# Interface mutations in a nanobody designed against a bacterial SRPBCC family protein

The target was a bacterial SRPBCC family protein, or possibly one domain of it.

Target sequence: MATIRSHARVHRNADDVWKVIGDPTRIVQWFPGVTAVTVEDNIRTLTLAAGLPVFEEIVTLDNRMRRFQYRITGPLPVKYHLGTMDVIEDGEPGCLLMYSTEISPDPMAFVLDGVISEGIENLARMLNDHTEDER

Starting nanobody: QVQLQESGGGLVQAGGSLRLSCAASGRTLSIYKMGWFRQAPGTEREFVAAIRWSDGSTYYADSVKGRFTISIDKAKNTVYLQMNSLKPEDTAVYYCAAPRESLLLDLGIYWGQGTQVTVSS

Computed backbone of the complex, before any changes:
């Protein structure tokens, strides 16, 4: 069992950030390698590049705490997985994104750590007001 | 594809030191981190240490923190594991690892062949 955690600071208010994170279908906009997403009830299905599916169960979606939790149910070779995203208000227009994962076996943590770190960096970049123009 | 080759294993007395090397070859421009794992007979392969290519950030298992140091030579596509204050519990086959860029190809990790480290009391 491994615990991996990444964080990023976003210079937007937490409610605006939560509109993206708290919508399970928006992962396609920020998580690297995801090309499609469907959600039916509490099951989220991701499509990765070249068509590989990843099946997930939504465990927690709490709009008041701004917490989203999910677990991978297959076909990736995880023995255990629980992913947690939190949006934590940090005064002024800002918040801290926390993305943590409890996972086994260790090799899967090694792979997923890089993916979640890239994902949260992409999300933070997208949400911060760093666009050069408005096109 | 990426090929990984470990070297530097051997027999050492408790309290001693060893330095492992892992050279990467092939399609190495896609490497964004490398790491070390180890496996003792009858156990699962466990994480030891990792280093990120971009900023040199290092990560260690609690059992080796303060005793082992991972480092890289980007010009040679080589990662090193300096193992100090070795204990009999560190006895294992040590594997170098690099993640694949895609989850499409099973496990998503390139592995080396392994190098044996034996720590005698």
């Amino acid at each position: 069992m491994a615990t991996i955690r990444s964080h990023a600071r976003v210079h937007r208010n937490a409610d605006d950030v939560w509109k993206v994170i708290g919508d399970p279908t928006r992962i396609v906009q920020w998580f690297p390698g995801v090309t499609a997403v469907t959600v039916e009830d509490n099951i989220r299905t991701l499509t990765l590049a070249a068509g590989l599916p990843v099946f997930e169960e939504i465990v927690t979606l709490d709009n008041r705490m701004r917490r989203f939790q999910y677990r991978i149910t297959g076909p990736l070779p995880v023995k255990y997985h629980l992913g947690t995203m939190d949006v934590i208000e940090d005064g002024e227009p800002g918040c801290l994104l926390m993305y943590s994962t409890e996972i086994s076996p260790d090799p899967m943590a090694f792979v997923l750590d890089g993916v979640i770190s890239e994902g949260i960096e992409n999300l933070a970049r997208m949400l911060n007001d760093h666009t050069e123009d408005e096109r | 594809q990426v090929q990984l080759q470990e070297s530097g294993g051997g027999l050492v007395q408790a309290g001693g030191s060893l330095r492992l090397s892992c050279a990467a070859s092939g399609r190495t421009l896609s490497i964004y981190k490398m790491g070390w794992f180890r496996q003792a007979p009858g156990t699962e392969r466990e994480f030891v240490a990792a280093i990120r290519w971009s900023d040199g950030s290092t990560y260690y298992a609690d059992s080796v923190k303060g005793r082992f140091t991972i480092s890289i030579d980007k010009a040679k596509n080589t990662v090193y594991l300096q193992m100090n204050s070795l204990k009999p519990e560190d006895t294992a086959v040590y594997y170098c690892a690099a993640p694949r860029e895609s989850l499409l190809l099973d496990l998503g990790i390139y592995w080396g062949q392994g190098t044996q480290v034996t720590v005698s009391s």

The starting site centered on the target helix carrying Asp106, Pro107, Phe110 and Val111. Binder Lys33, Phe37, Ala50, Ala97 and Pro99 surrounded target Phe110, while binder Lys33 and Glu44 formed salt bridges with target Asp113 and Lys79, respectively.

All structures and outcomes described here were predicted computationally, and none was measured. Residues are numbered sequentially along each chain, without an antibody numbering scheme. Each variant was built on the best design so far and compared with it, and mutations were carried forward only where stated.

## 1. A97R and L104Q

In the binder's CDR3, Ala97 lay against target Phe110, and Leu104 grazed target Ala49 and Ala50. Predicted affinity fell sharply with A97R and L104Q. No reliable binding geometry emerged. Arginine may have crowded target Phe110, although its effect was not isolated.

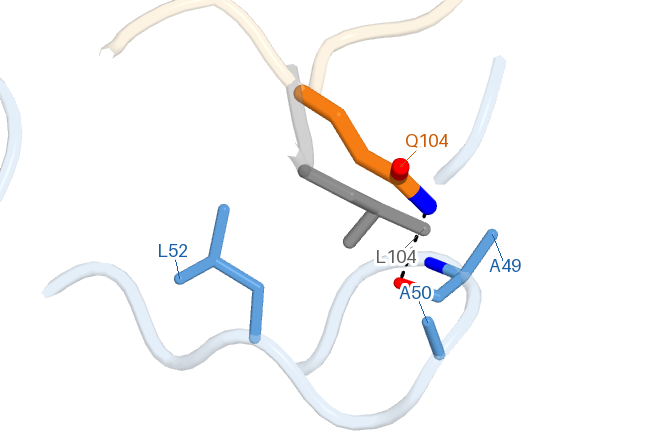
Binder L104Q near target Ala49, Ala50 and Leu52, with the old side chain gray, the new one orange and target residues blue. These views use one predicted model apiece and draw its polar contacts as dashes; the discussion ignores those that don't recur across predictions.

## 2. K33R and L104T

Binder Lys33, in CDR1, hydrogen-bonded to the backbone of target Phe110 and paired with Asp113, whereas binder Leu104 made only marginal contact. Against the target, this variant was predicted to perform on par with the best design so far.

Arginine kept the salt bridge and packing but lost the hydrogen bond, and threonine made no stable contact. Binder Arg52 gained a hydrogen bond to target Ser117. The conserved positive charge probably made the exchange tolerable.

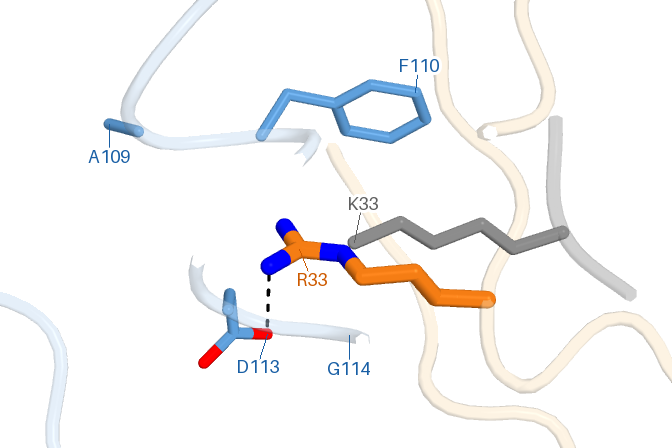
Binder K33R near target Phe110, Asp113 and Gly114.

## 3. G35A and I109V

Binder Gly35, in CDR1, lightly touched target Phe110, and binder Ile109, in CDR3, rested on target Pro107 and Val111. Computationally, the variant bound less favorably than the best design so far. Its placement was uncertain, so crowding by the added methyl group and looser packing by the shorter valine both remained conjectures.

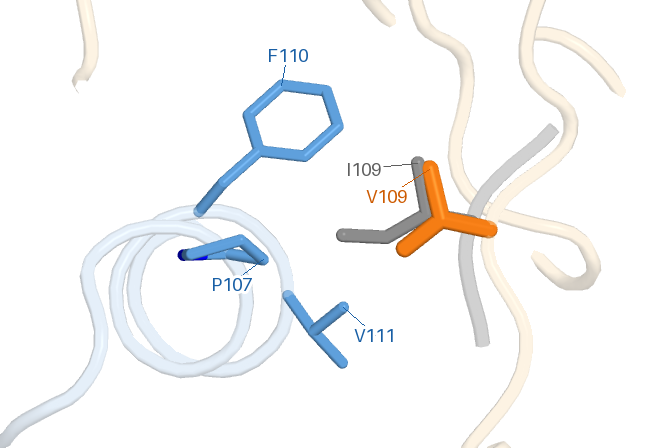
Binder I109V near target Pro107, Phe110 and Val111.

## 4. G35V and L104M

Binder Gly35 just reached target Phe110, and binder Leu104 skimmed target Ala49 and Ala50. Together, the mutations were predicted to make the nanobody bind far worse. The complex could not be modelled confidently. A branched valine might not have fitted where glycine sat, consistent with the result for the variant containing G35A.

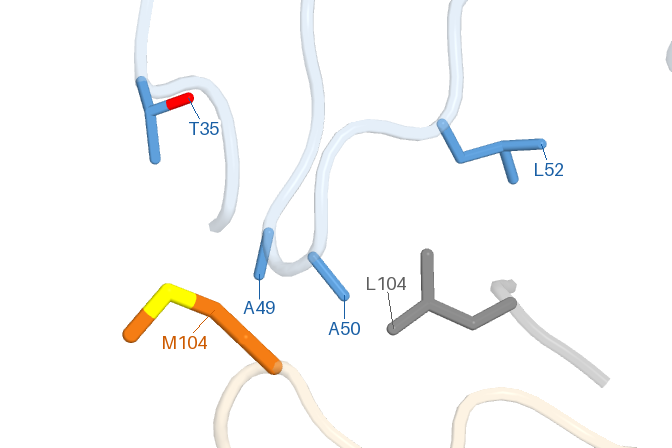
Binder L104M, overlaid on the earlier design's pose, near target Ala49, Ala50 and Leu52.

## 5. Y32K and I109W

Binder Tyr32, in CDR1, brushed target Val111 and Gly114, while binder Ile109 contacted target Pro107 and Val111. The expected effect on affinity was strongly detrimental. No dependable structure was obtained. Tryptophan may have been too bulky beside the target helix, but the new lysine could also have contributed.

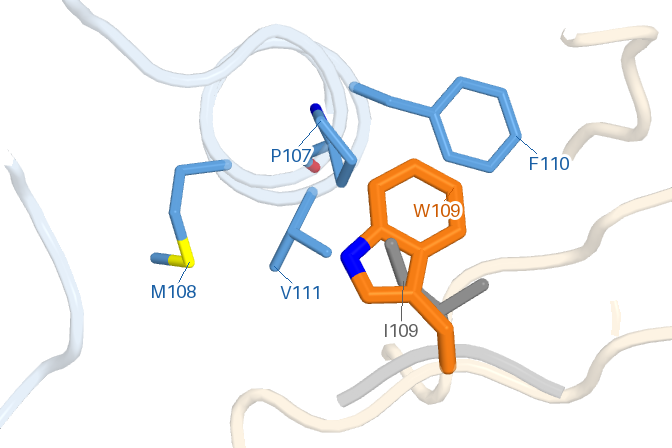
Binder I109W, overlaid on the earlier design's pose, near target Pro107, Met108 and Val111.

## 6. G35N, L103I, G108K and I109L

Binder Gly35 grazed target Phe110. Binder Leu103 and Gly108 lightly touched target Val111, against which binder Ile109 packed. Once all four mutations were in the sequence, computed affinity was much lower. Without a trustworthy pose, contacts could not explain the loss, although replacing glycines can both add bulk and restrict the backbone.

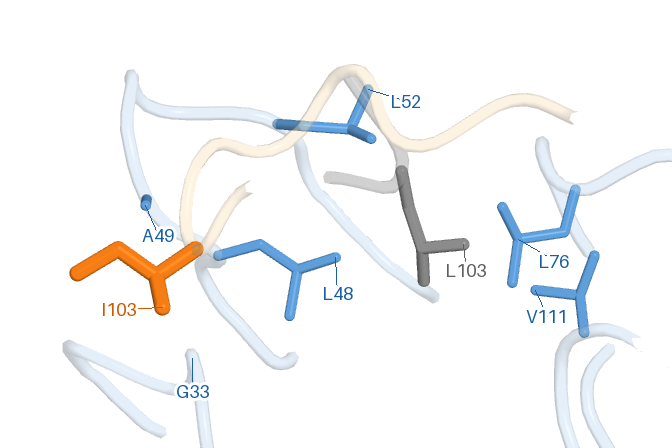
Binder L103I, overlaid on the earlier design's pose, near target Leu48, Leu76 and Val111.

## 7. R52L, L103R, G108L and I109F

Binder Arg52, in CDR2, only just met target Ser117, while binder Leu103, Gly108 and Ile109 bordered target Val111. The predicted affinity of this variant dropped steeply. Its binding mode was unresolved. A charge near nonpolar target residues, or extra bulk against the helix, could have been responsible.

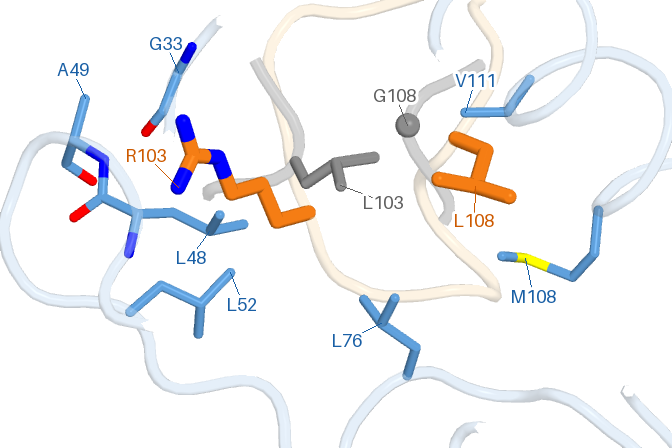
Binder L103R and G108L, overlaid on the earlier design's pose, near target Leu48, Met108 and Val111.

## 8. L103I and I109F

Binder Leu103 made slight contact with target Val111, and binder Ile109 sat against target Pro107 and Val111. The variant was predicted to perform far worse than the best design so far. It could not be placed with confidence. Every replacement of binder Ile109 had accompanied a loss, suggesting a preference for its shape, though none was tested alone.

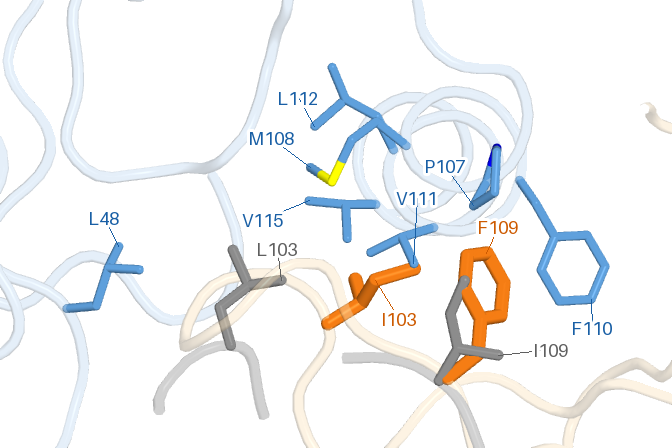
Binder L103I and I109F, overlaid on the earlier design's pose, near target Pro107, Val111 and Val115.

## 9. L103W and L107F

Both binder CDR3 leucines made only glancing contacts, Leu103 with target Val111 and Leu107 with target Pro77, Met108 and Val111. Computationally, the variant bound more favorably than the best design so far, and both mutations were carried forward.

Binder Trp103 packed against target Phe31, Leu48, Leu76, Leu112 and Val115 and hydrogen-bonded to the backbone of Pro32. Binder Phe107 met target Leu52, Leu76 and Met108, and binder Leu104 now reached target Gly33. The larger rings apparently filled a hydrophobic region beside the helix that the leucines had left mostly unused.

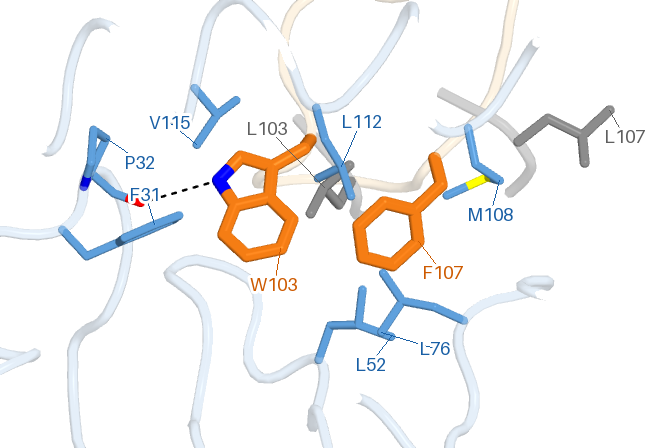
Binder L103W and L107F near target Phe31, Pro32, Leu52, Leu76 and Leu112.

## 10. A50K and L104A

Binder Ala50, in CDR2, contacted target Phe110, and binder Leu104 lay on target Gly33. The mutations were predicted to make the nanobody bind better, and both were retained.

Binder Lys50 kept the contact with target Phe110 and added a salt bridge to Asp113. Binder Ala104 fitted against target Gly33 and Leu48. Lysine plausibly suited its site because its hydrocarbon stem could lie along a ring while its charged tip reached a carboxylate, but the smaller alanine may also have helped.

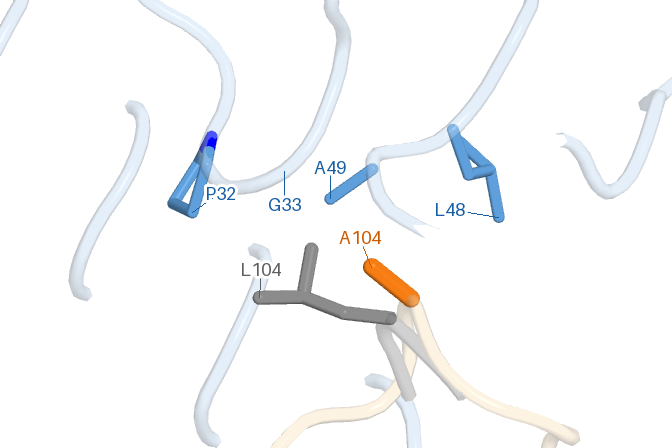
Binder L104A near target Pro32, Gly33 and Leu48.

## 11. A98Y and W103Y

Binder Ala98, in CDR3, skimmed target Phe110. Binder Trp103 now lay among target Phe31, Leu48, Val54, Leu112 and Val115, still bonded to Pro32. The modelled effect on affinity was detrimental.

Binder Tyr103 packed only against target Pro32 and Gly33, and binder Tyr98 remained peripheral. Binder Lys33 lost its hold on target Phe110. Leaving the hydrophobic pocket probably outweighed gains elsewhere, including a salt bridge from binder Arg52 to target Asp113.

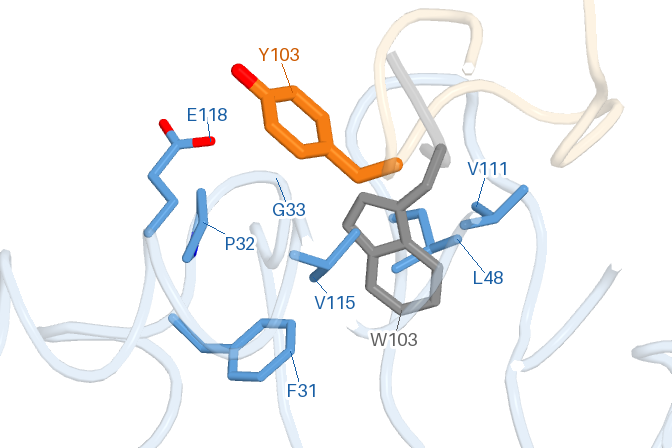
Binder W103Y near target Phe31, Pro32, Gly33 and Leu48.

## 12. P99I and F107L

In CDR3, binder Pro99 rested on target Phe110, and binder Phe107 covered target Leu48, Leu52, Pro75, Leu76 and Pro77. With both mutations in place, predicted affinity was essentially unchanged.

Binder Ile99 added contact with target Val111, while binder Leu107 kept the target leucines but lost the prolines. Binder Lys33 gained hydrogen bonds to the target backbone. Gains along the helix may have offset the loss of the ring.

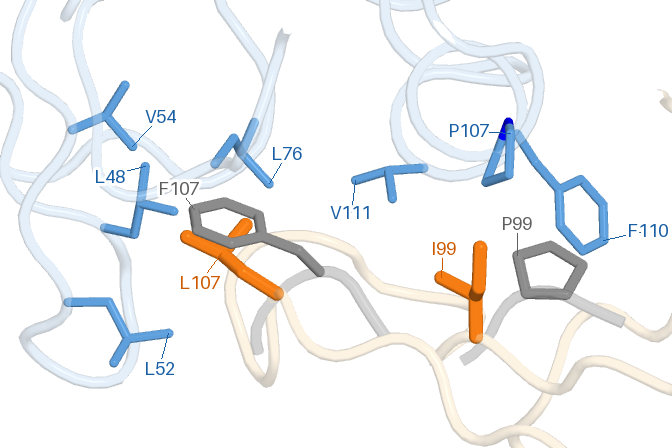
Binder F107L and P99I near target Leu48, Leu52, Leu76, Phe110 and Val111.

## 13. M34F, P99A, E101V and F107Y

Binder Met34, in CDR1, grazed target Phe110, binder Pro99 packed against it, and binder Glu101 had no stable partner. Binder Phe107 occupied the patch around target Leu48, Leu52 and Leu76. Predicted affinity rose sharply, and all four mutations were carried forward.

Binder Tyr107 kept those leucine contacts, reached target Val54 and hydrogen-bonded to the backbone of Pro53. Binder Ala99 stayed on target Phe110, and binder Lys33 gained hydrogen bonds to the backbone of target Val111 and Asp113. Binder Phe34 and Val101 added no contacts but might have altered loop shape. The new hydrogen bonds offered a plausible explanation, although no single mutation could be credited.

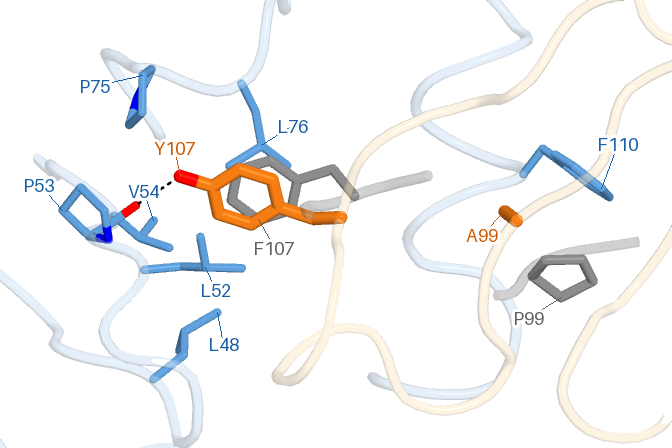
Binder F107Y and P99A near target Leu52, Pro53, Val54 and Phe110.

## 14. A99Y and Y107F

Binder Ala99 contacted target Phe110, and binder Tyr107 spanned the leucine patch while bonding to target Pro53. Against the target, the variant was predicted to perform much worse than the best design so far.

Binder Tyr99 packed against target Phe110 and Val111, but binder Phe107 kept only target Leu52 and Leu76. Binder Lys33 lost its hydrogen bond to target Asp113, and binder Lys50 no longer packed there. The large ring at position 99 may have displaced its neighbors, with the missing hydroxyl at 107 possibly adding to the cost.

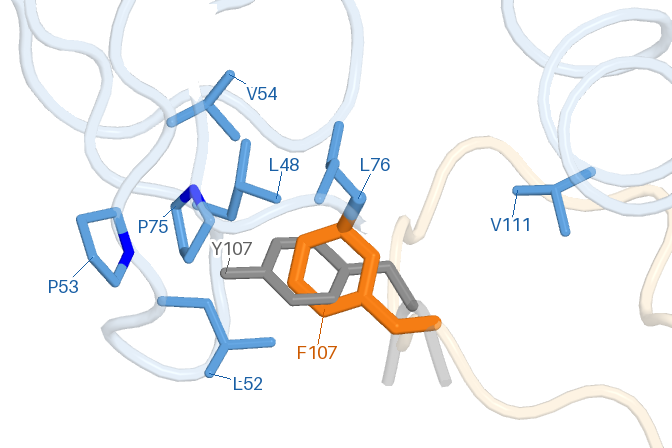
Binder Y107F near target Leu48, Leu52, Pro53 and Leu76.

## 15. R100P and Y107F

Binder Arg100, in CDR3, had no persistent target contact, whereas binder Tyr107 engaged target Pro53 and the leucine patch. Computationally, the variant bound comparably to the best design so far.

Binder Phe107 lost the hydrogen bond but held target Leu48, Leu52 and Leu76, and binder Pro100 brushed target Val115. Binder Ser102 gained a hydrogen bond to target Glu118, while binder Trp103 lost its bond to target Pro32. The tyrosine hydroxyl thus appeared dispensable here, perhaps because other changes compensated.

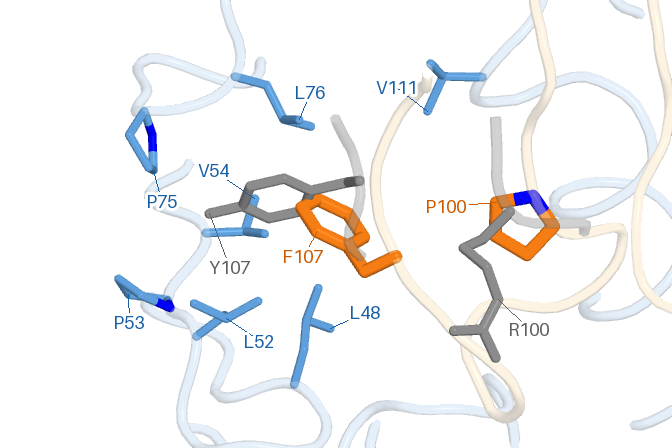
Binder Y107F and R100P near target Leu48, Pro53, Leu76 and Val111.

## 16. A104P and Y107F

Binder Ala104 lay against target Gly33 and Leu48 and shared a backbone-to-backbone hydrogen bond with target Ala50. Binder Tyr107 covered the adjacent leucine patch. The mutations were predicted to weaken binding greatly.

Binder Pro104 made no stable contact, and binder Phe107 retained only target Leu76. Proline lacks an amide hydrogen and constrains the backbone, so it probably disrupted this stretch of CDR3. The tolerance of Y107F in variant 15 supported that reading.

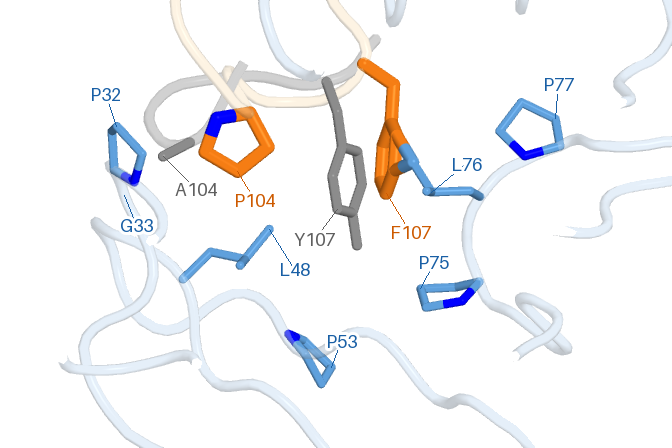
Binder Y107F and A104P near target Gly33, Leu48, Pro53 and Leu76.

## 17. K33R and Y107I

Binder Lys33 hydrogen-bonded to the backbone of target Phe110, Val111 and Asp113, and binder Tyr107 contacted target Leu48, Leu52, Pro53, Val54 and Leu76. The computed effect on affinity was severely detrimental.

Binder Arg33 lost the bond to target Asp113, binder Ile107 reached only target Leu76, and binder Trp103 lost its bond to target Pro32. Because K33R had been tolerated in variant 2, the short, branched isoleucine seemed the likelier cause, although the interface had changed since then.

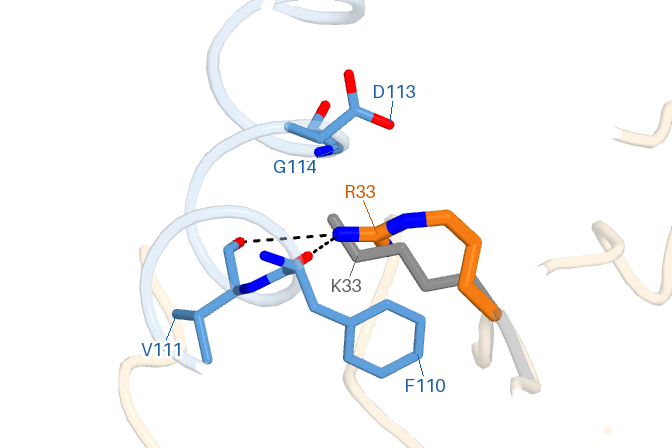
Binder K33R, with the old binder overlaid on the new pose, near target Phe110, Val111 and Asp113.

## 18. K50A, W103F, D106N and Y107G

Binder Lys50 paired with target Asp113, binder Trp103 filled the pocket by target Phe31, binder Asp106 grazed target Leu52, and binder Tyr107 covered the leucine patch. Once these mutations were introduced, predicted affinity was far lower.

Binder Ala50 could not form the salt bridge, and binder Gly107 and Ala104 lost contact with the target. Binder Phe103 kept hydrophobic contacts but lacked the bond to target Pro32. New packing of binder Asn106 against target Leu52 was presumably too little to offset these losses.

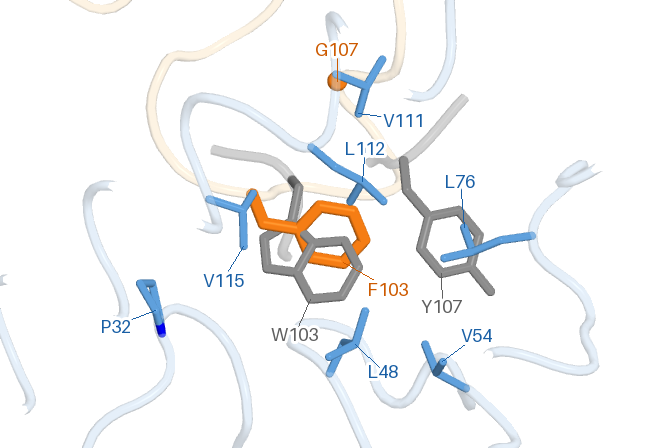
Binder W103F and Y107G near target Pro32, Leu48, Val54 and Leu76.

## Final design and interface preferences

Variant 13 was the best design overall and was predicted to bind far better than the starting nanobody. It carried M34F, A50K, P99A, E101V, L103W, L104A and L107Y.

Final sequence: QVQLQESGGGLVQAGGSLRLSCAASGRTLSIYKFGWFRQAPGTEREFVAKIRWSDGSTYYADSVKGRFTISIDKAKNTVYLQMNSLKPEDTAVYYCAAARVSWALDYGIYWGQGTQVTVSS

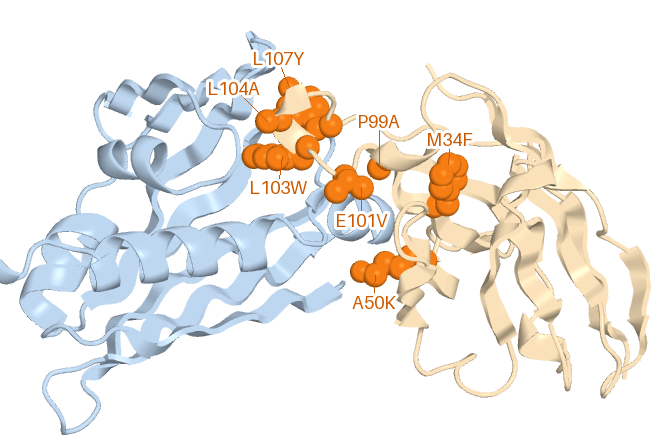
The final complex, with the target pale blue, the binder pale orange and side chains that differ from the start shown as orange spheres.

The predictions favored a binder that engaged both the target helix and the hydrophobic surface beside it. At the helix, lysines at binder positions 33 and 50 combined packing on target Phe110 with hydrogen bonds to the backbone and a salt bridge to Asp113, respectively. Binder Ile109 and the unmutated framework residues Phe37, Phe47 and Trp111 covered the region around target Asp106 and Pro107, while binder Glu44 paired with target Lys79.

On the hydrophobic surface, the models favored tryptophan at binder position 103, alanine at 104 and tyrosine at 107, each combining nonpolar packing with a hydrogen bond to the target backbone. Phenylalanine or leucine at 107 was tolerated in variants that kept contact with target Leu48, Leu52 and Leu76.

The predictions disfavored variants that replaced binder Gly35 or Ile109, put arginine at 97, tyrosine at 99 or proline at 104, shrank Trp103, or placed isoleucine or glycine at 107. Because mutations were always made in combination, these preferences remained inferences for any single position.